# Fitting an antibody to a Streptomyces zinc-finger protein

How do you grip a surface where oily side chains lie among charged groups and exposed backbone? Covering nonpolar atoms is generally favorable, but polar atoms stripped of water need new partners. That is the problem posed by the strands and loops of this target, a transcription factor zinc-finger domain-containing protein from Streptomyces.

Target sequence, possibly a single domain: MSQTPDFLDGNAAAGELQSVFGTDMTMASGRCRGCDEEMVLAQAHAYLGGPGMVLRCPGCEGVLMRLVRSPSQMWLDAGGLAYVQMPVPA

Starting antibody Fv: VH: EVQLVESGPALVKPTQTLTLTCSFSGFSVSDGVLLVSWIRQPPGKALEWLALIDLDEDSNYITYSSSLKTRLTISKDTSKSQVVLTMTNMDPVDTATYYCARFALQPETFSFAYDLWGRGTLVTVSS VL: QPVLTQPPSASGTPGQRVTISCSGSSSNIGAFGVSWYQQVPGTAPKLLIYGDDERASGVPDRFSGSKSATSASLAISGLQSEDEADYYCAARDLGRNPRVVFGGGTKLTVL

Predicted structure:
């Protein structure tokens, strides 16, 4: 294996994604708008550092998703994904 | 008016502990995603980031400059609208203007920026 | 040594366009945006640009910003004598040691 990366895999974002979508999203899949790569979100590169997170495409490092929350609000940017395929929530 | 005001001693002797207080007013900690940093600037030199603390009462998020973290403690008292920095074992090289600044989410761009700065307080470390 | 690299100085004559670069990485410039600060000697810094390219309130439109995946640029068109100041870029770094990083600053001289 190579050097220690500056990111975590998408499993590190599992709790944040579940809080947004209401279901476990780690095996959900999506398509990067920047390079058309399809991936399971667990394969995305997660950047967690204080308030908010960024998920990046494992192939091109394009931003797929950003989430930031405050005491009363959250903001989600998913503009880097063409779609997300996810399990039906309970 | 929205403002931050730094307070603390202007002169500190080597080895002493510096305590600086940032008093904020004109905004509520629930008005967005709001954090506070301490940032210093030695005379004629670049800005140096020291620490960051989330003002959200439910957050324990704190991060420090890696080179100074053993000397720094940042804390908040949101009931007093204050953020406090302590820095131990002061040395003449720590002479600088110390700023507190609000680090805030700009939601329309999904970005963070220091959108509010105090005027700074000069701390001189000398025997 | 700063994580974000800026040229230590820049210069121009009144009316010209000057650019100031800021080189970083995808873990900082590419994460939650780049901001730019102006510091007139003897004063606190003030926000000029946030979110890579948005001007803060009251900032003239001759100030503009741009960004790539790992670098950013501040441009000042129609250079004026009051633009003589120090300019800093900053970004969140979400790498292994999450923090806020500043560039080393660029001293702009108006000739």

Every structure and binding outcome here comes from computation rather than measurement. Antibody residues are labelled heavy or light and numbered sequentially along each chain; all other residues belong to the target. Each step modifies the baseline, the best design so far.

## 1. Heavy Phe110Tyr

Problem: Is heavy Phe110Tyr a predicted upgrade over the baseline for binding?

Solution: No, it's a large downgrade. In CDR-H3, heavy Phe110 nestles against Arg66, Val68, Trp75, Leu76 and Asp77. The tyrosine variant cannot be placed reliably, so its contacts are unknown. Its extra hydroxyl may be hard to accommodate here. The starting design remains the baseline.

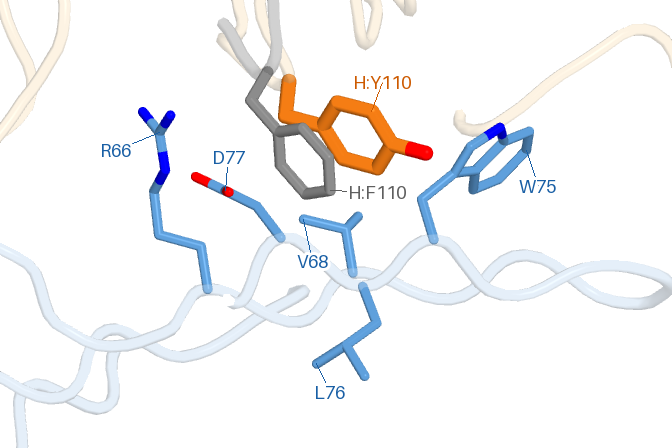
Heavy Phe110Tyr is overlaid on the earlier pose near Arg66, Val68, Trp75, Leu76 and Asp77, with the old side chain gray, the new one orange and target residues blue. Throughout, dashed lines are the polar contacts of just the one model drawn; the discussion ignores those that don't recur across predictions.

## 2. Heavy Pro107Ser + light Ser27Asn

Problem: Is heavy Pro107Ser + light Ser27Asn modelled as affinity-enhancing, affinity-reducing or neutral?

Solution: Affinity-reducing in the model, so both are dropped. Serine at heavy 107 still touches Trp75. Light 27, which grazes Asp6, now also brushes Tyr47 and Arg56. A hydrogen bond to the Gly49 backbone passes from light Arg92 to heavy Tyr61. These shifts neither explain the loss nor single out one substitution.

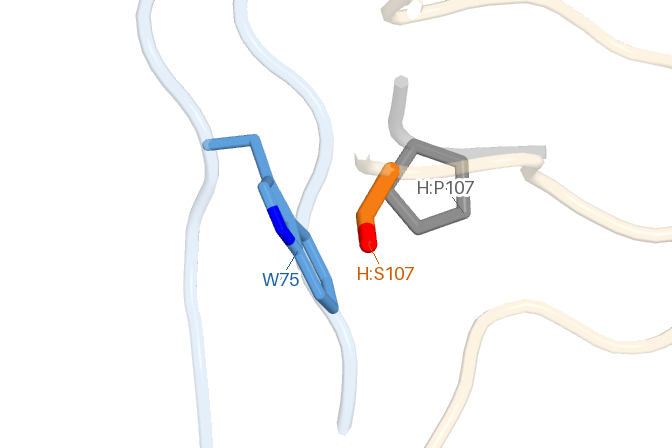
Heavy Pro107Ser is shown beside Trp75.

## 3. Heavy Leu105Phe + light Ala31Pro

Problem: Would heavy Leu105Phe + light Ala31Pro help or hurt the interaction?

Solution: The pair is predicted to help, and both enter the baseline. In CDR-H3, phenylalanine keeps leucine's contacts with Val68 and Trp75 while offering a broader, flatter surface. In CDR-L1, alanine only skims Arg56 and Arg66, whereas proline's backbone hydrogen-bonds to Arg66. Light Gly30 loses its backbone bond to Arg56. Either substitution, or both, could supply the gain.

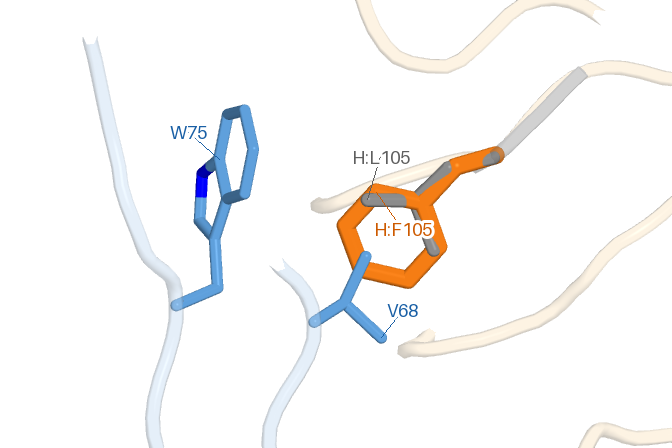
Heavy Leu105Phe is shown with Val68 and Trp75.

## 4. Light Ser26Asp

Problem: Is the light Ser26Asp variant predicted to bind more strongly?

Solution: No, it appears comparable, and serine stays. Both residues hydrogen-bond to Arg56 through the CDR-L1 backbone, which may explain the indifference. The added negative charge yields no salt bridge, and heavy Val33 loses contact with Pro51.

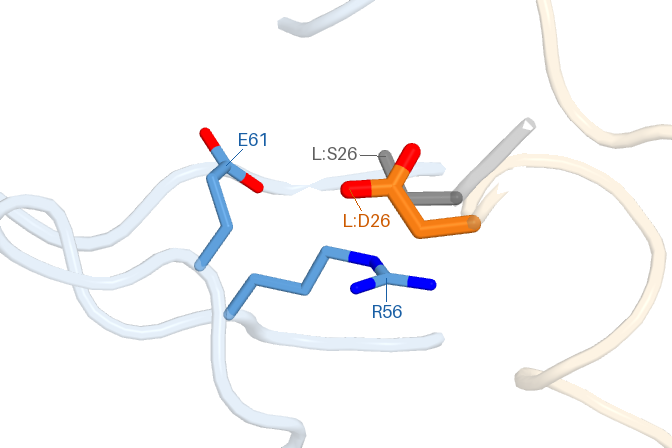
Light Ser26Asp is shown with Arg56 and Glu61.

## 5. Light Arg92Trp

Problem: Any predicted binding penalty from light Arg92Trp?

Solution: None, and no bonus either. This CDR-L3 arginine hydrogen-bonds to the backbone of Gly49 and Pro51 and leans on Pro51. Tryptophan rests against both without those bonds, while heavy Tyr61 and heavy Phe112 leave Pro51. New packing, including heavy Val33 against Trp75, may offset the losses. Arginine stays.

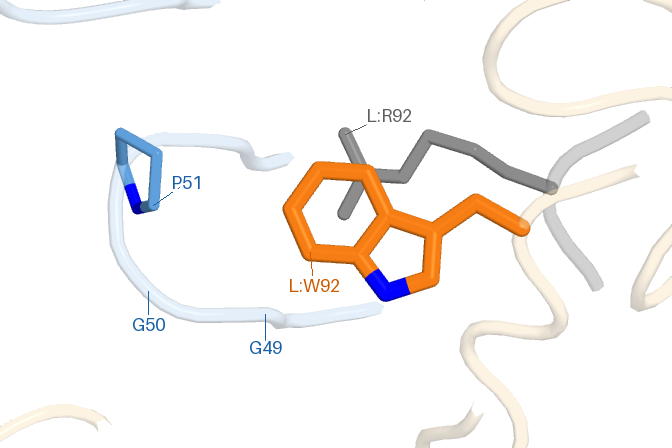
Light Arg92Trp is shown with Gly49, Gly50 and Pro51.

## 6. Light Arg96Tyr

Problem: How does light Arg96Tyr change predicted affinity?

Solution: It probably leaves it unchanged. Arginine's hydrogen bond to Ser2 disappears, as does heavy Val33's contact with Pro51, but tyrosine preserves the backbone bond from CDR-L3 to Asp6. The Ser2 bond therefore seems dispensable. The baseline stands.

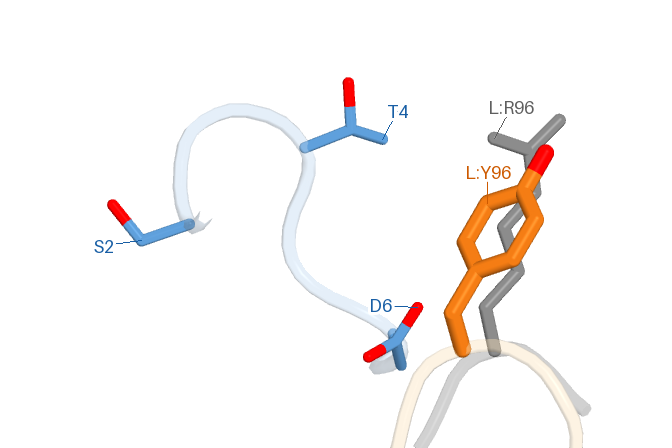
Light Arg96Tyr is shown with Ser2, Thr4 and Asp6.

## 7. Heavy Phe110Lys + light Pro31His

Problem: Is heavy Phe110Lys + light Pro31His an upgrade for predicted binding?

Solution: No, it's a steep downgrade, and neither is kept. In the baseline, both positions bond to Arg66 through their backbones, and the phenylalanine covers the patch around Val68 and Trp75. The variant has no dependable modelled placement. Putting a charge on that patch is a plausible cause, but histidine's share cannot be separated.

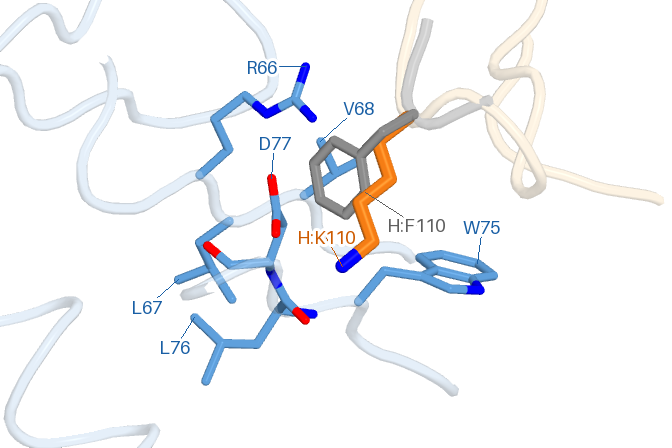
Heavy Phe110Lys is overlaid on the earlier pose near Arg66, Val68, Trp75 and Asp77.

## 8. Heavy Phe110Lys + light Arg92Leu

Problem: Should heavy Phe110Lys + light Arg92Leu be classed as affinity-enhancing, affinity-reducing or neutral?

Solution: Strongly affinity-reducing, by prediction, so the baseline holds. Lysine forms a salt bridge with Asp77 but gives up phenylalanine's contacts with Arg66, Val68, Trp75 and Leu76. Leucine touches Pro51 but lacks arginine's hydrogen bonds to the target backbone. Either loss could matter, and the salt bridge evidently fails to compensate.

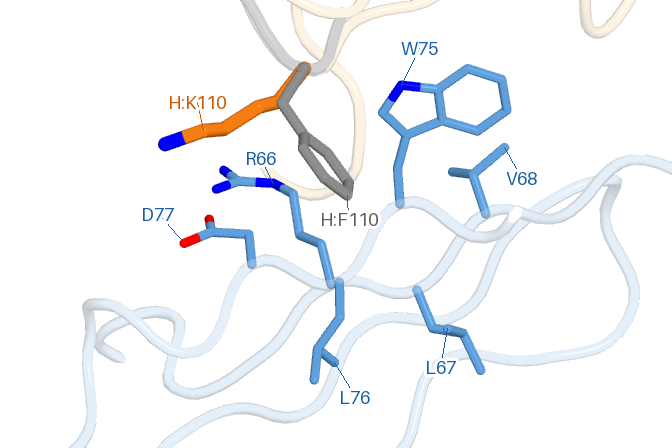
Heavy Phe110Lys is shown with Arg66, Val68, Trp75 and Asp77.

## 9. Heavy Phe105Val

Problem: Would heavy Phe105Val help or hurt the interaction?

Solution: It is expected to hurt, so phenylalanine stays. The ring spans Val68 and Trp75, whereas valine reaches only Val68. Heavy Val33 also slips away from Pro51 and Val68. Valine is nonpolar but probably too small to cover this surface.

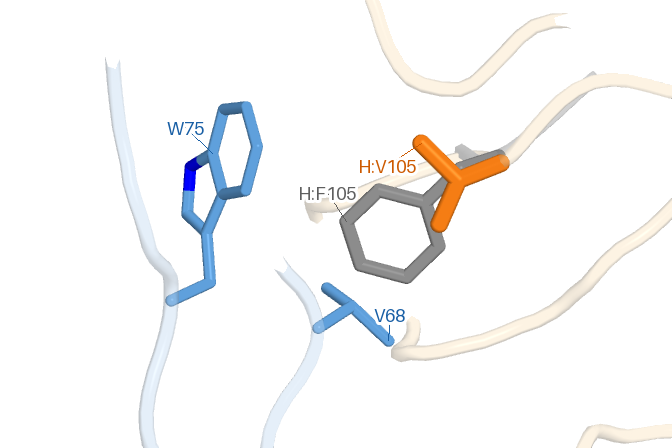
Heavy Phe105Val is shown with Val68 and Trp75.

## 10. Heavy Asp54Ser

Problem: Is the heavy Asp54Ser variant predicted to bind more strongly?

Solution: No, it appears comparable and is set aside. This CDR-H2 aspartate only grazes Pro51, and serine makes no lasting contact. There seems to be little interaction to lose.

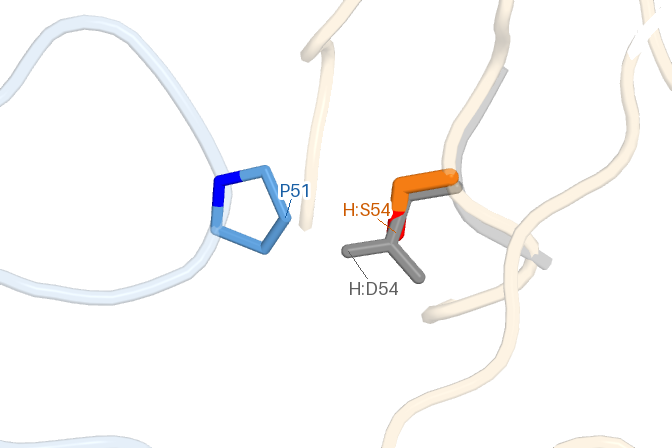
Heavy Asp54Ser is shown near Pro51.

## 11. Heavy Phe105Ile

Problem: Any binding penalty from heavy Phe105Ile?

Solution: Yes, a large predicted penalty, and the baseline stands. Like valine, isoleucine keeps Val68 but loses Trp75. Light Pro31 also loses its bond to Arg66, and light Leu94 leaves Val54. Since the original leucine reaches Trp75, shape probably matters alongside size: isoleucine and valine both branch close to the backbone.

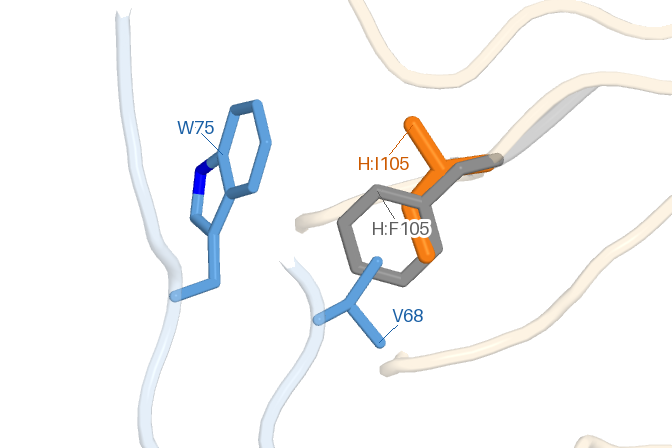
Heavy Phe105Ile is shown with Val68 and Trp75.

## 12. Light Pro31Arg

Problem: How does light Pro31Arg change computed affinity?

Solution: It probably lowers it, so arginine is dropped. It reaches Tyr47 and Arg56 but forfeits proline's backbone bond to Arg66. Light Ser26 loses its bond to Arg56, and light Leu94 leaves Tyr47 and Val54. Repulsion between the new positive charge and nearby Arg56 may unsettle this region.

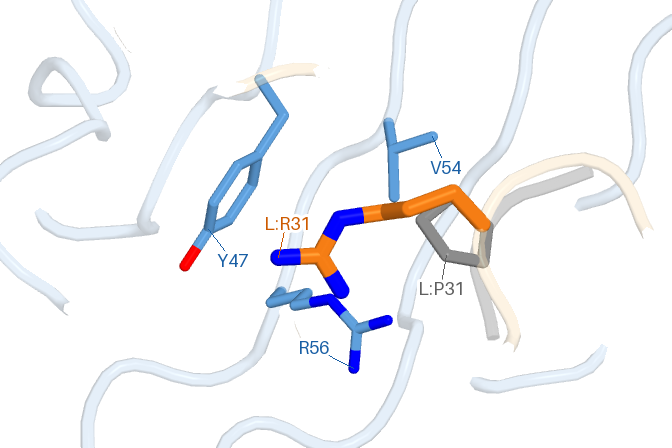
Light Pro31Arg is shown with Tyr47, Val54 and Arg56.

## 13. Heavy Phe105Arg

Problem: Is heavy Phe105Arg an upgrade over the baseline for binding?

Solution: No, it's a major predicted downgrade and is discarded. Arginine retains the ring's contact with Trp75 but loses Val68, while heavy Pro107 parts from Trp75. A flexible, charged side chain seems a poor match for this nonpolar pair.

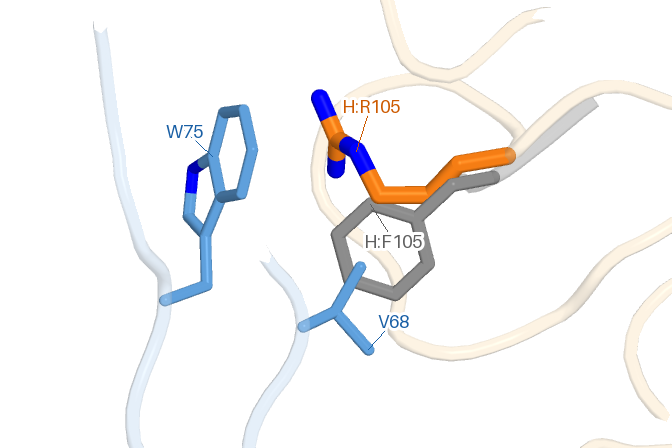
Heavy Phe105Arg is shown with Val68 and Trp75.

## 14. Heavy Gly32Arg

Problem: Is heavy Gly32Arg predicted to be affinity-enhancing, affinity-reducing or neutral?

Solution: Neutral, and glycine stays. In CDR-H1, glycine skims Ser70, and the much longer arginine merely brushes Ser70 and Pro71. Heavy Ser30 gains a backbone bond to Ser72 and light Arg96 settles against Asp6, without evident benefit. The new side chain probably remains mostly in water.

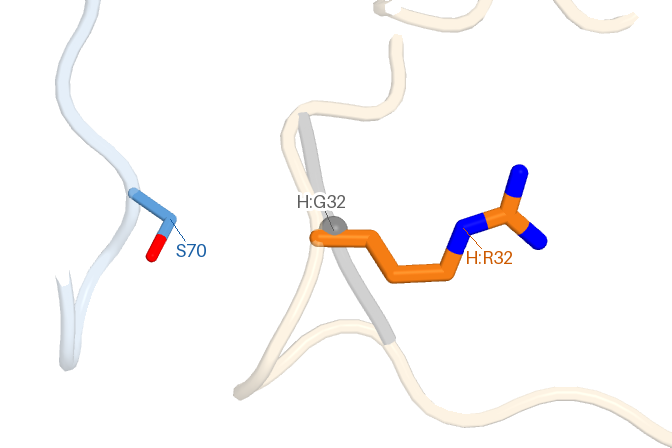
Heavy Gly32Arg is shown near Ser70.

## 15. Light Pro98Asp

Problem: Would light Pro98Asp help or hurt the modelled interaction?

Solution: Neither, really, and proline stays. This CDR-L3 proline rests on Gly49, while aspartate makes only glancing contact with Gly50 and Pro51. Light Arg92 also loses its bond to the Gly49 backbone, suggesting that these Gly49 contacts are expendable.

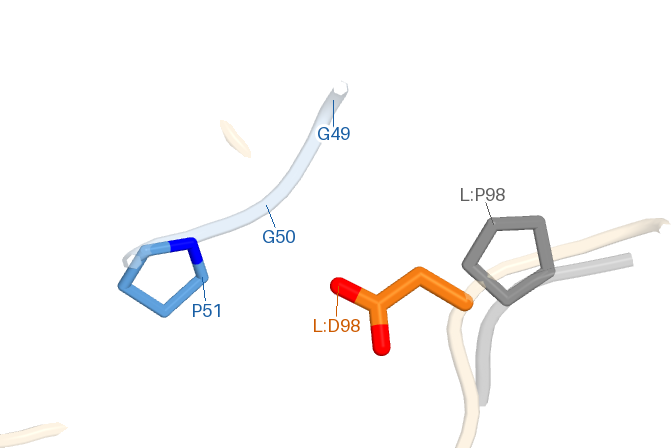
Light Pro98Asp is shown with Gly49, Gly50 and Pro51.

## 16. Heavy Phe110Asn

Problem: Is the heavy Phe110Asn variant predicted to bind more strongly?

Solution: No, it appears to bind far more weakly. Phenylalanine's broad packing and backbone bond to Arg66 give way to faint contacts with Arg66 and Asp77. Small, polar asparagine probably cannot replace the ring's buried surface. The baseline is unchanged.

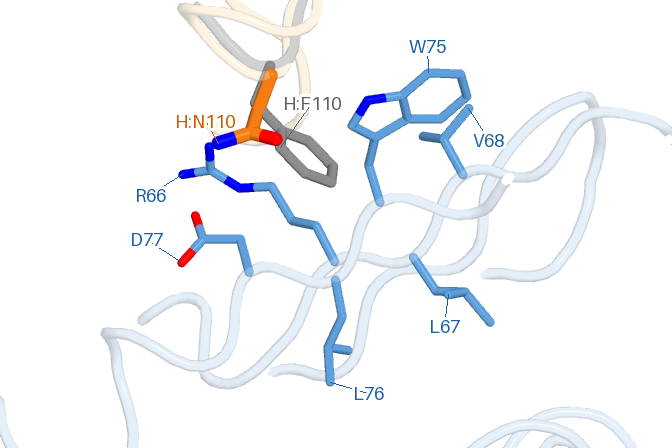
Heavy Phe110Asn is shown with Arg66, Val68, Trp75 and Asp77.

## 17. Light Pro31Leu

Problem: Any binding penalty from light Pro31Leu?

Solution: None; it's a predicted bonus, and leucine joins the baseline. It keeps proline's backbone bond to Arg66 and adds packing against Tyr47 and Val54. Nearby, light Ser26 settles against Arg56 and light Ser27 against Tyr47, although light Leu94 leaves Val54 and some packing at Pro51 is lost. Leucine plausibly covers this nonpolar patch without the repulsion that arginine brings.

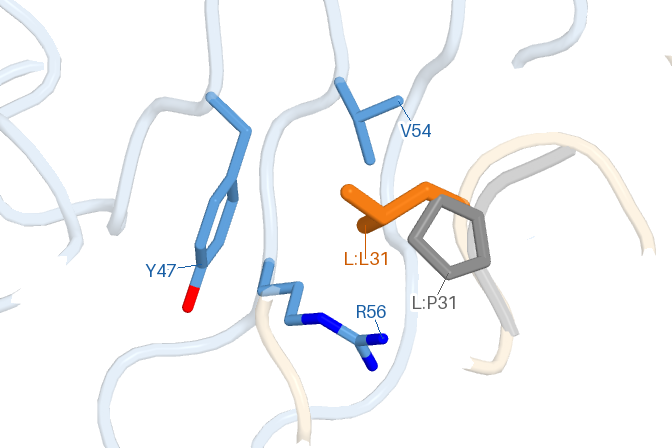
Light Pro31Leu is shown with Tyr47, Val54 and Arg56.

## What this target wants

The best design carries heavy Leu105Phe + light Ala31Leu. It is predicted to bind far better than the start, with a confidently modelled interface.

Final sequence: VH: EVQLVESGPALVKPTQTLTLTCSFSGFSVSDGVLLVSWIRQPPGKALEWLALIDLDEDSNYITYSSSLKTRLTISKDTSKSQVVLTMTNMDPVDTATYYCARFAFQPETFSFAYDLWGRGTLVTVSS VL: QPVLTQPPSASGTPGQRVTISCSGSSSNIGLFGVSWYQQVPGTAPKLLIYGDDERASGVPDRFSGSKSATSASLAISGLQSEDEADYYCAARDLGRNPRVVFGGGTKLTVL

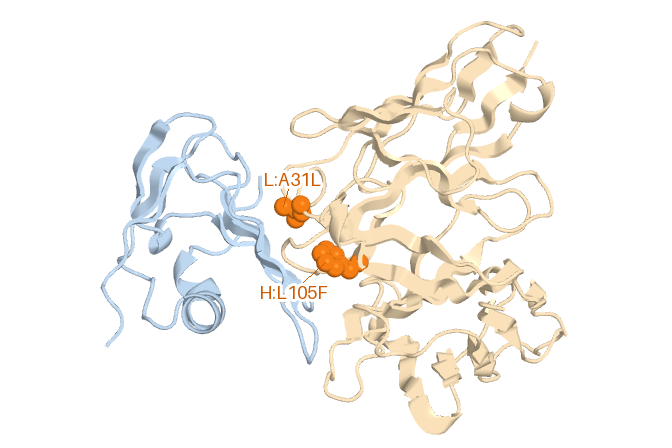
The final complex shows the target in pale blue, the antibody in pale orange and side chains that differ from the start as orange spheres.

The predictions favor two phenylalanines in CDR-H3, covering the strands around Val68 and Trp75. Heavy 110 looks especially demanding: every variant replacing it fares far worse, even with tyrosine. Heavy 105 favors a nonpolar side chain that reaches both Val68 and Trp75, with valine, isoleucine and arginine all falling short.

At light 31, the predictions favor leucine, which covers Tyr47 and Val54 while its backbone bonds to Arg66. The single substitutions tried at heavy 32 and 54 and at light 26, 92, 96 and 98 make little difference. Overall, the models favor well-fitted nonpolar contact and argue against placing positive charge beside Arg56 or trading either ring for a smaller or more polar group.